Reading side-chain swaps in a nanobody against a CoA-binding protein

The nanobody covers a surface made largely of loops, bordered by short stretches of helix, on a CoA-binding protein from Verrucomicrobiota. Charged, aromatic and aliphatic side chains lie close together here. All structures and binding effects below come from computation, not from experiment.

Target sequence: MIMMFAMNQVVGIIGASDNPDRYAFLAAESLMCKGFQVLLINPYKKNILGKPCYTSLLEAPLRAETITVYVNSERFKGHLKSIIELKPSRIIFNPGTESPECYSALHESGIQVVEDCTLIMLDSDTFKTY

Starting nanobody: QVKLEESGGGSVQAGGSLRLSCAASGHTSRLPLWGWFRQVPGKEREGVARIYGLLGSTWYADSVRDRFTISQDNAKNTVYLQMNSLKLEDTAIYYCTLIDYTSMSEEDQEYVWGQGTQVTVSS

In silico complex, binder last:
């Protein structure tokens, strides 16, 4: 397999789902299909898609470089502290997940805040260059 | 608001085929998430197939994999379900759904549902 090093980036999915009717489910499948390692974060689940599901990003065995958010702003607040401690390179707020009250803290921690659709970024090959 | 109209249901003998259609009118997004669900009276609705409009990727329930094919015509805002090798257990009311990507959060995703179309498979 000839894959560029960027294809092995670790992506954390907050709001991971085993429900095929959810965009988080499609995002997990699309990321894995494109060669990314995914960390599944959902405090209400233990396993999703045959993989472990963690309650927080700090409990995962790998360090996420990119976070993609599939929870609303109310639930996102519960993840803010662990994200700031983790200091990923960027966090992507998909449509309907925008949490602007948290953006100042994220920026102060050196985390790039992106308001965009992960699925569109993957489809248009802009996910890696953003 | 978006409205969905299903067609193509009916009665067929086991082993036969049917093609369901569902057309949307009103607003449609660039990323429509189409689905087919079915419901047997007295049971919960179950997902049958989904297609992700922009990406074209599909999902099928295990019970229908390799027998049913979902497809779309984005120019006509229409989704199809080709049902082959039909079995008695496929008898159900089939519902078309559309999920707009206005919100992609787990909590706030909203379905638009059709009225349903009956599929009856007899021996």
């Amino acid at each position: 397999m000839i894959m560029m090093f960027a294809m092995n980036q670790v992506v954390g999915i907050i709001g991971a789902s085993d429900n095929p009717d959810r965009y988080a489910f499609l995002a997990a499948e699309s990321l894995m299909c494109k060669g990314f390692q995914v960390l599944l974060i959902n405090p209400y689940k233990k396993n999703i898609l045959g993989k472990p599901c963690y309650t927080s990003l700090l409990e995962a065995p790998l360090r996420a470089e990119t976070i993609t958010v599939y929870v609303n702003s109310e639930r996102f607040k519960g993840h803010l502290k662990s994200i700031i401690e983790l200091k990923p390179s960027r966090i992507i707020f998909n449509p309907g997940t925008e949490s602007p009250e948290c953006y100042s803290a994220l920026h102060e921690s050196g985390i790039q805040v992106v308001e965009d659709c992960t699925l569109i970024m993957l489809d248009s090959d802009t996910f890696k260059t953003y | 608001q978006v409205k969905l109209e299903e067609s193509g249901g009916g009665s067929v003998q086991a082993g036969g085929s049917l093609r369901l259609s569902c057309a949307a009118s009103g607003h449609t997004s660039r990323l429509p998430l189409w689905g087919w669900f079915r419901q047997v009276p007295g049971k919960e609705r179950e997902g049958v197939a989904r297609i992700y409009g922009l990406l074209g990727s599909t999902w099928y329930a295990d019970s229908v994999r390799d027998r049913f094919t979902i497809s779309q015509d984005n120019a006509k805002n229409t989704v199809y379900l080709q049902m082959n090798s039909l079995k008695l257990e496929d008898t159900a009311i089939y519902y078309c759904t559309l999920i707009d990507y206005t919100s992609m959060s787990e909590e706030d995703q909203e379905y638009v549902w059709g009225q349903g179309t009956q599929v009856t498979v007899s021996s």

Residues are numbered sequentially along each chain, without an antibody numbering scheme. Every swap is made in the nanobody, and each mutant is built on and compared with the current lead, the best design so far.

The first swap is Y to F at position 52 in CDR2, where the tyrosine hydrogen-bonds to the backbone of target P20 and rests against L26. Predicted affinity is higher, and the mutant becomes the current lead. F52 contacts target Y23, L26 and L119. Losing the hydroxyl probably frees the ring to settle among these hydrophobic side chains.

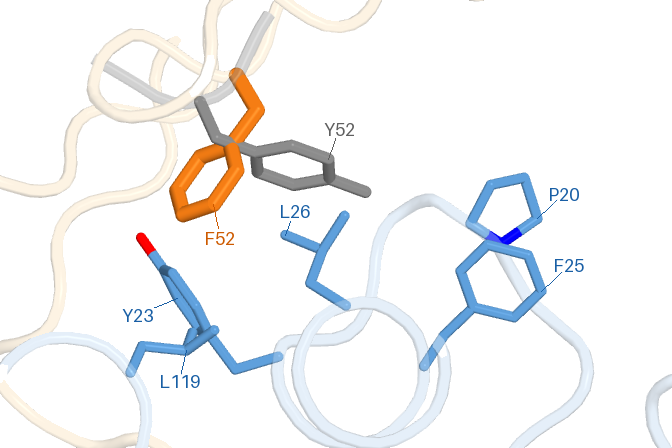
Y to F at position 52 near target P20, Y23, L26 and L119, with the old side chain gray, the new one orange and target residues blue. Throughout, dashed lines are the polar contacts of just the one model drawn; the discussion ignores those that don't recur across predictions.

Next comes S to G at position 103 in CDR3, where the serine only grazes target P95 and G96. The modelled interaction gets much weaker, and no reliable binding arrangement emerges. Such light contacts do not explain this, though glycine may make the loop too flexible.

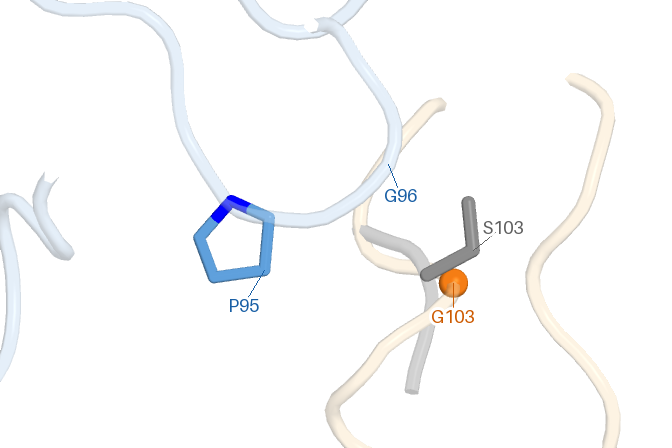
S to G at position 103 beside target P95 and G96.

E to A at position 106 replaces a CDR3 glutamate that lies against target R22, forms a salt bridge with it and makes a backbone-to-backbone hydrogen bond with Y70. Predicted affinity is far lower, and the model cannot place the nanobody with confidence. The site may need a polar side chain, which alanine lacks.

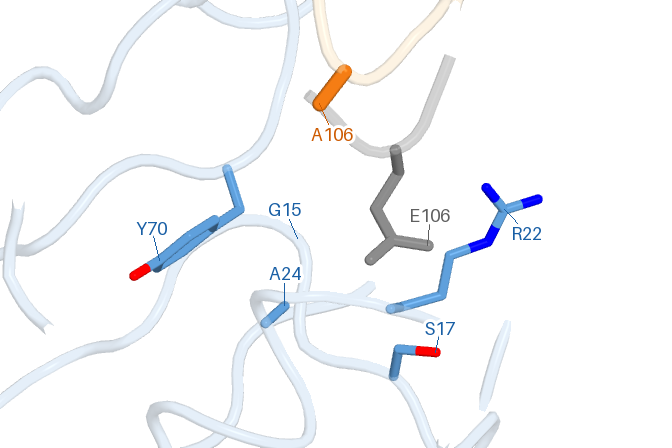
E to A at position 106, laid onto the earlier pose, near target S17, R22 and Y70.

Another mutant carries S to L at position 103, the serine that brushes target P95 and G96. Again the modelled interaction gets much weaker. Leucine barely reaches P95. Since both glycine and leucine do poorly, the loop may depend on a small polar residue here.

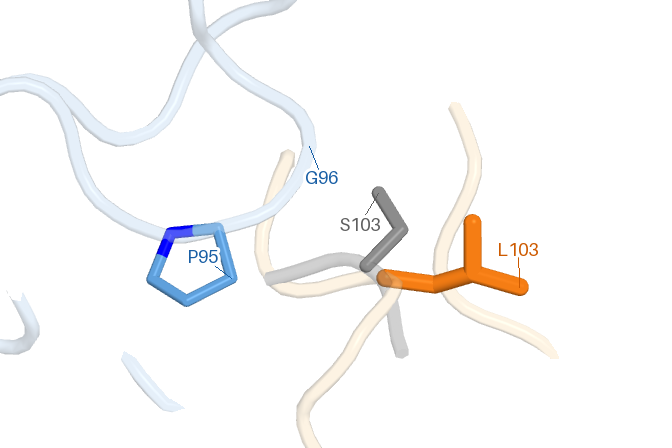
S to L at position 103 beside target P95 and G96.

In CDR1, L to H at position 31 changes a residue that contacts target I120 and hydrogen-bonds through its backbone to Y23. The result is a far lower predicted affinity, with no dependable pose. A polar ring is plausibly a poor substitute for leucine beside this hydrophobic patch.

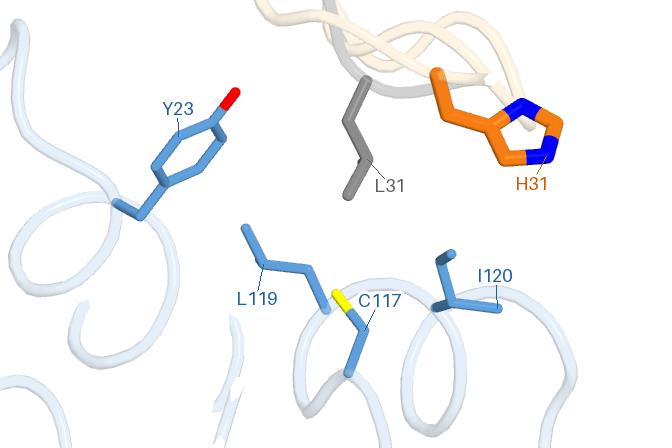
L to H at position 31 near target Y23, C117, L119 and I120.

Y to K at position 101 replaces a CDR3 ring that leans on target Y23 and P95. The modelled interaction gets weaker. Lysine finds no lasting partner, and nanobody I99 also loses its contacts with Y23. A flexible, charged chain probably cannot reproduce the ring's flat packing surface.

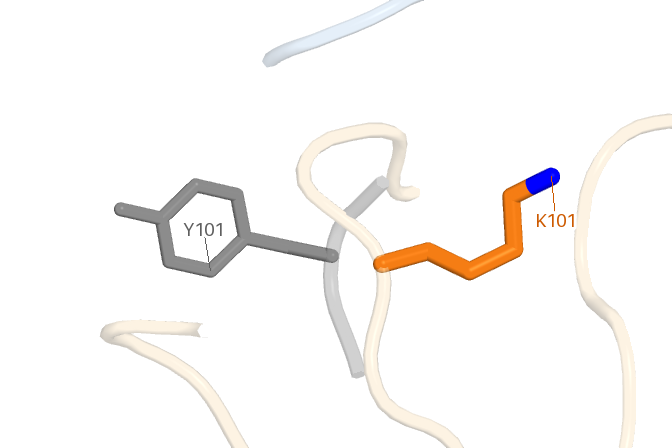
Y to K at position 101, with the old binder laid onto the new pose and no target residue close enough to draw.

One mutant combines F to Y at position 52, which touches target Y23, L26 and L119, with Y to F at position 101, which touches Y23 and P95. Predicted affinity is much lower, and the pose is uncertain. Undoing the first swap probably contributes, but the effect of F101 alone is unknown.

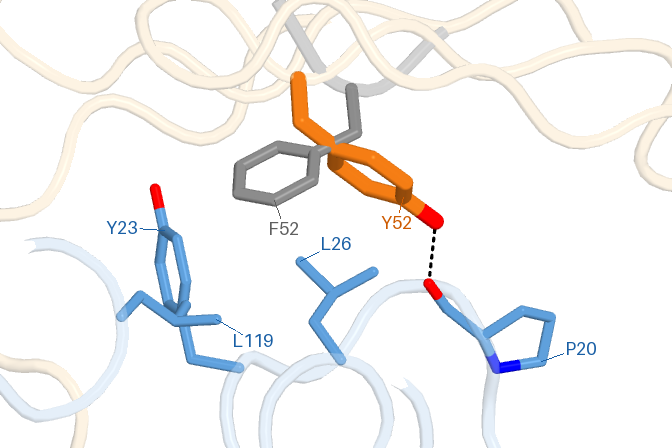
F to Y at position 52 near target P20, Y23, L26 and L119.

P to A at position 32 is paired with S to A at position 105. The CDR1 proline has no stable target contact, while the CDR3 serine sits against target V71 and N72. The modelled interaction gets much stronger, and both swaps enter the current lead. A32 grazes target Y23 and A105 keeps the serine's partners, while nanobody I99 and Y101 each lose a contact. The contacts do not explain the gain, and neither swap can be credited alone.

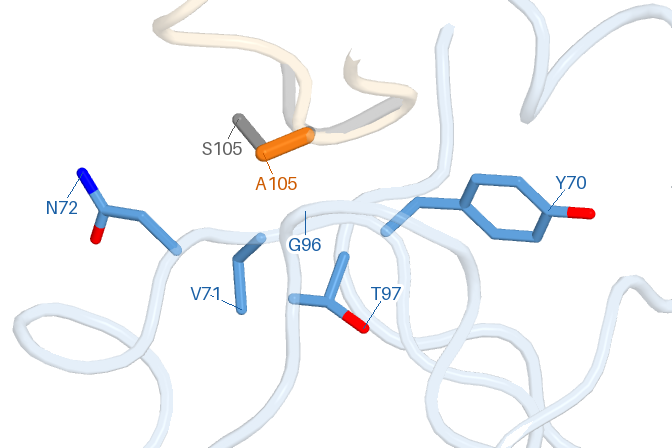
S to A at position 105 near target Y70, V71, N72 and T97.

Y to L at position 111 alters a CDR3 tyrosine that lies against target D21 and hydrogen-bonds to it. Predicted affinity ends up far lower. Leucine hardly touches D21, and gains elsewhere, including a salt bridge from nanobody R30 to target D123, do not compensate. The aspartate likely favors a partner that can donate a hydrogen bond.

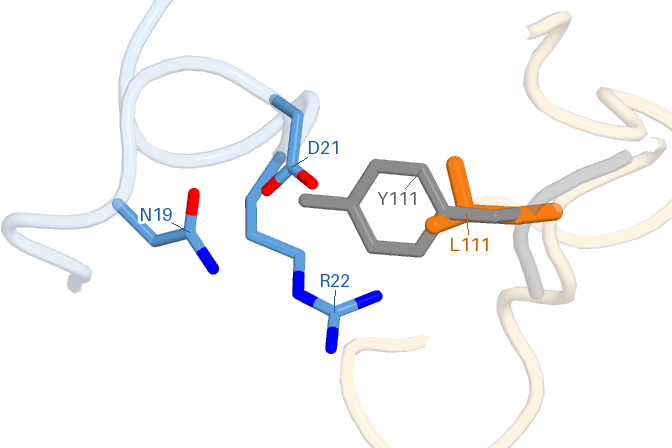
Y to L at position 111 near target N19, D21 and R22.

The swap M to R at position 104 involves a CDR3 methionine nestled among target Y23, Y70, N94, P95 and C117, its backbone hydrogen-bonded to that of P95. The modelled interaction gets much weaker. Arginine only skims P95 and G96, and the nanobody shifts. This largely nonpolar pocket probably cannot accommodate a bulky charged group.

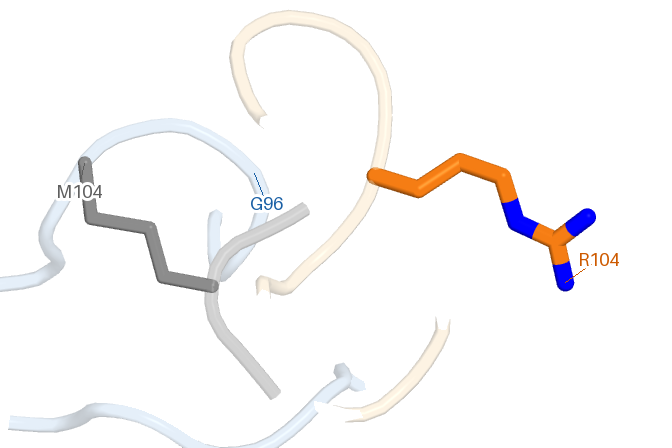
M to R at position 104 near target G96, with the old binder laid onto the new pose.

L to Q at position 33 changes a CDR1 leucine touching target D21, Y23 and L26. Predicted affinity is lower. Glutamine hydrogen-bonds to D21 but gives up the packing, and nanobody L31 and F52 lose target I120 and L119, respectively. The new bond apparently does not repay the lost hydrophobic contact.

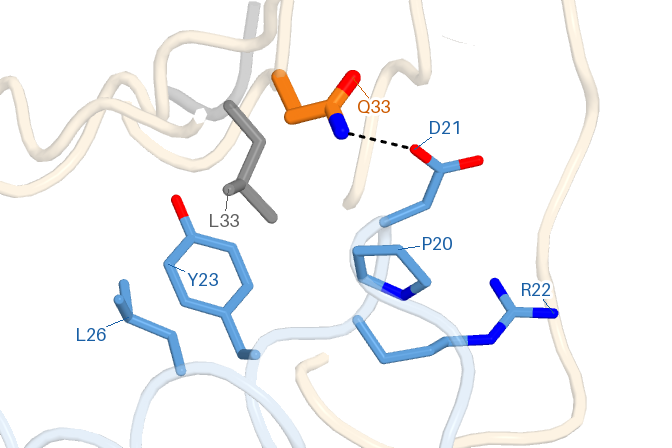
L to Q at position 33 near target D21, Y23 and L26.

D to G at position 100 comes with E to D at position 106. D100 barely meets target Y23. In the current lead, E106 contacts target R22, bonds to the Y70 backbone and forms its salt bridge with R75. Predicted affinity is about the same, so neither swap is kept. G100 remains peripheral, while D106 keeps the R22 and Y70 contacts and pairs its charge with R22. The shorter acid seems able to do a similar job.

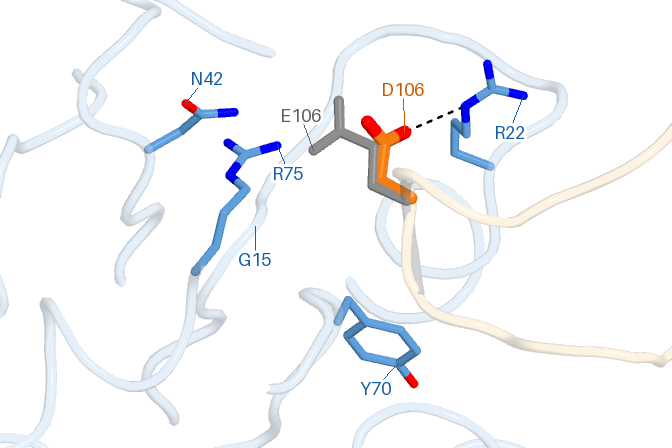
E to D at position 106 near target R22, Y70 and R75.

S to Y at position 57 in CDR2 is combined with D to N at position 100. The old residues just brush target L26 and Y23, respectively. The modelled interaction is essentially unchanged, and the current lead stays. Y57 packs against target F25 and L26, while N100 still only grazes Y23. Extra contact need not bring a predicted gain.

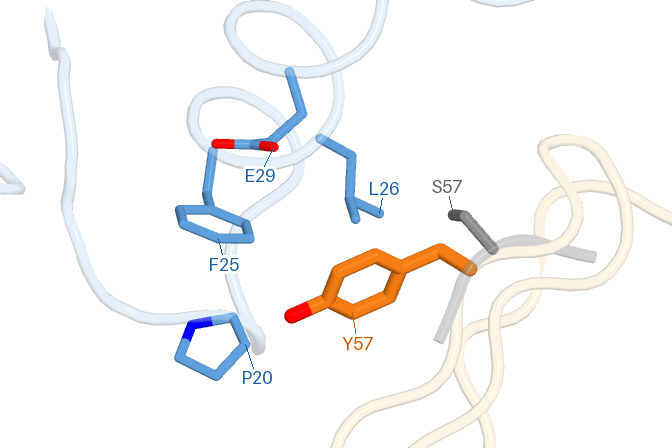
S to Y at position 57 near target P20, F25, L26 and E29.

E to N at position 106 replaces the glutamate that engages target R22, Y70 and R75. Predicted affinity is higher, making this mutant the current lead. Asparagine gives up the salt bridge, keeps R22 and Y70, and hydrogen-bonds to the backbones of target G15 and A16. The pose shifts, bringing nanobody L31 and L54 against target Y23. Taken with the alanine and aspartate mutants, this suggests that polar bonding matters more here than charge.

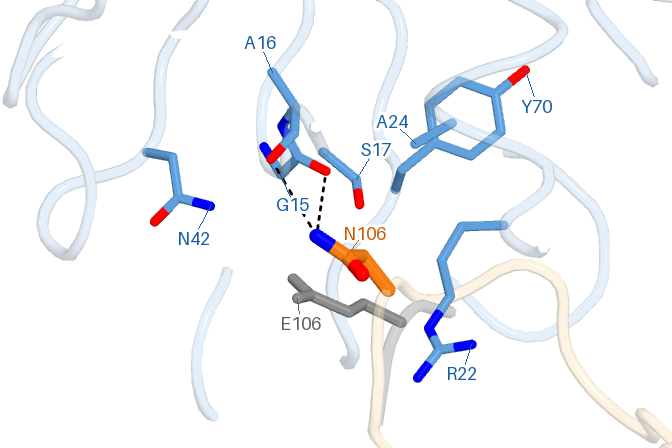
E to N at position 106 near target G15, A16, R22 and Y70.

Two CDR2 swaps come together, R to E at position 50 and S to G at position 57. R50 forms a salt bridge with target D21, and S57 now rests on target L26. The modelled interaction gets far weaker. E50 touches target P20 and puts a negative charge near D21, G57 has no steady contact, and the pose moves. Repulsion is a likely cause, although the swaps are not tested separately.

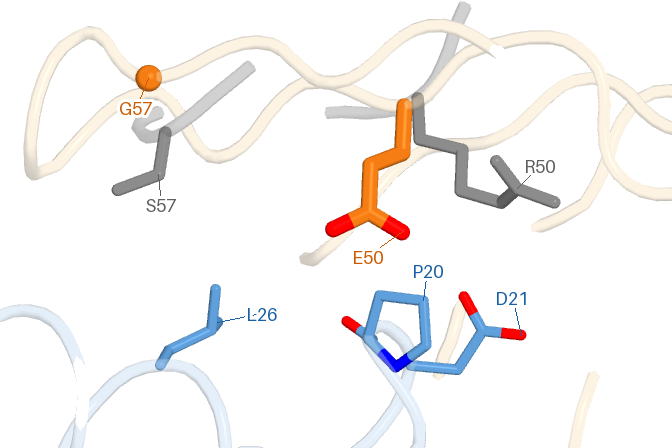
R to E at position 50 and S to G at position 57 near target P20, D21 and L26.

F to R at position 52 exchanges a ring that now contacts target D21, Y23 and L26. The mutant has a much lower predicted affinity. Arginine still reaches Y23 and L26 and hydrogen-bonds to the backbones of P20 and D21. As with tyrosine, bonding to this backbone seems worth less than having a fully nonpolar ring.

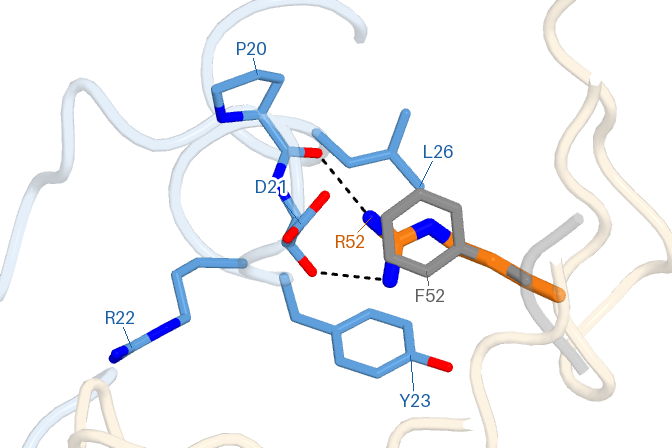
F to R at position 52 near target P20, D21, Y23 and L26.

A to S at position 105 accompanies N to P at position 106. A105 touches target V71 and N72, while N106 engages G15, A16, R22 and Y70. The modelled interaction gets much weaker, leaving no trustworthy pose. Proline lacks both a polar side chain and a backbone NH, which could disrupt these hydrogen bonds, but the serine may share responsibility.

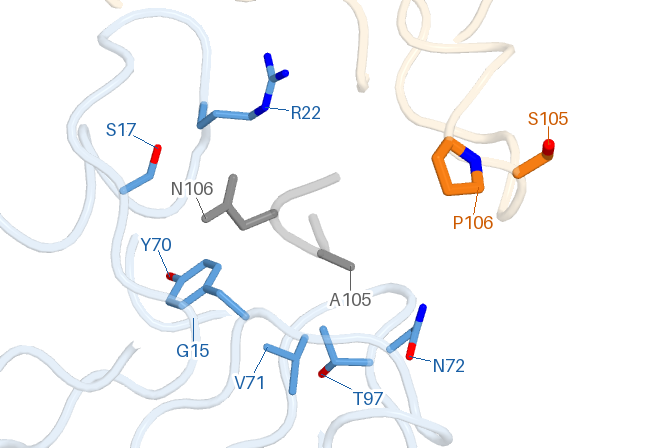
N to P at position 106 and A to S at position 105, laid onto the earlier pose, near target G15, R22, Y70, V71 and N72.

The best design overall carries P to A at position 32, Y to F at position 52, S to A at position 105 and E to N at position 106. Its interface is modelled with confidence, and its predicted affinity is far higher than at the start.

Final nanobody: QVKLEESGGGSVQAGGSLRLSCAASGHTSRLALWGWFRQVPGKEREGVARIFGLLGSTWYADSVRDRFTISQDNAKNTVYLQMNSLKLEDTAIYYCTLIDYTSMANEDQEYVWGQGTQVTVSS

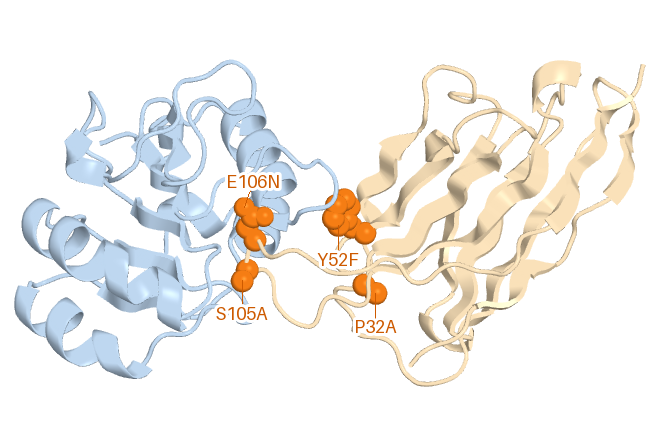
The whole final complex, with the target pale blue, the nanobody pale orange and side chains that differ from the start as orange spheres.

Against this target, the predictions favor nonpolar packing around its Y23 and the nearby L26, supplied by nanobody L31, L33, F52 and the ring of Y101, with M104 filling the pocket by target Y70, P95 and C117. Target D21 is best met by the positive charge of nanobody R50 and the hydroxyl of Y111. In CDR3, the predictions favor serine at 103, which in the final model hydrogen-bonds to the target G96 backbone, and asparagine at 106 to bond with the backbones of G15 and A16. Alanines at 32 and 105 are favored as a pair. The models argue against polar or charged replacements at 31, 33, 52 and 104, lysine at 101, an acid facing target D21, and the loss of side-chain hydrogen bonding at 103, 106 or 111.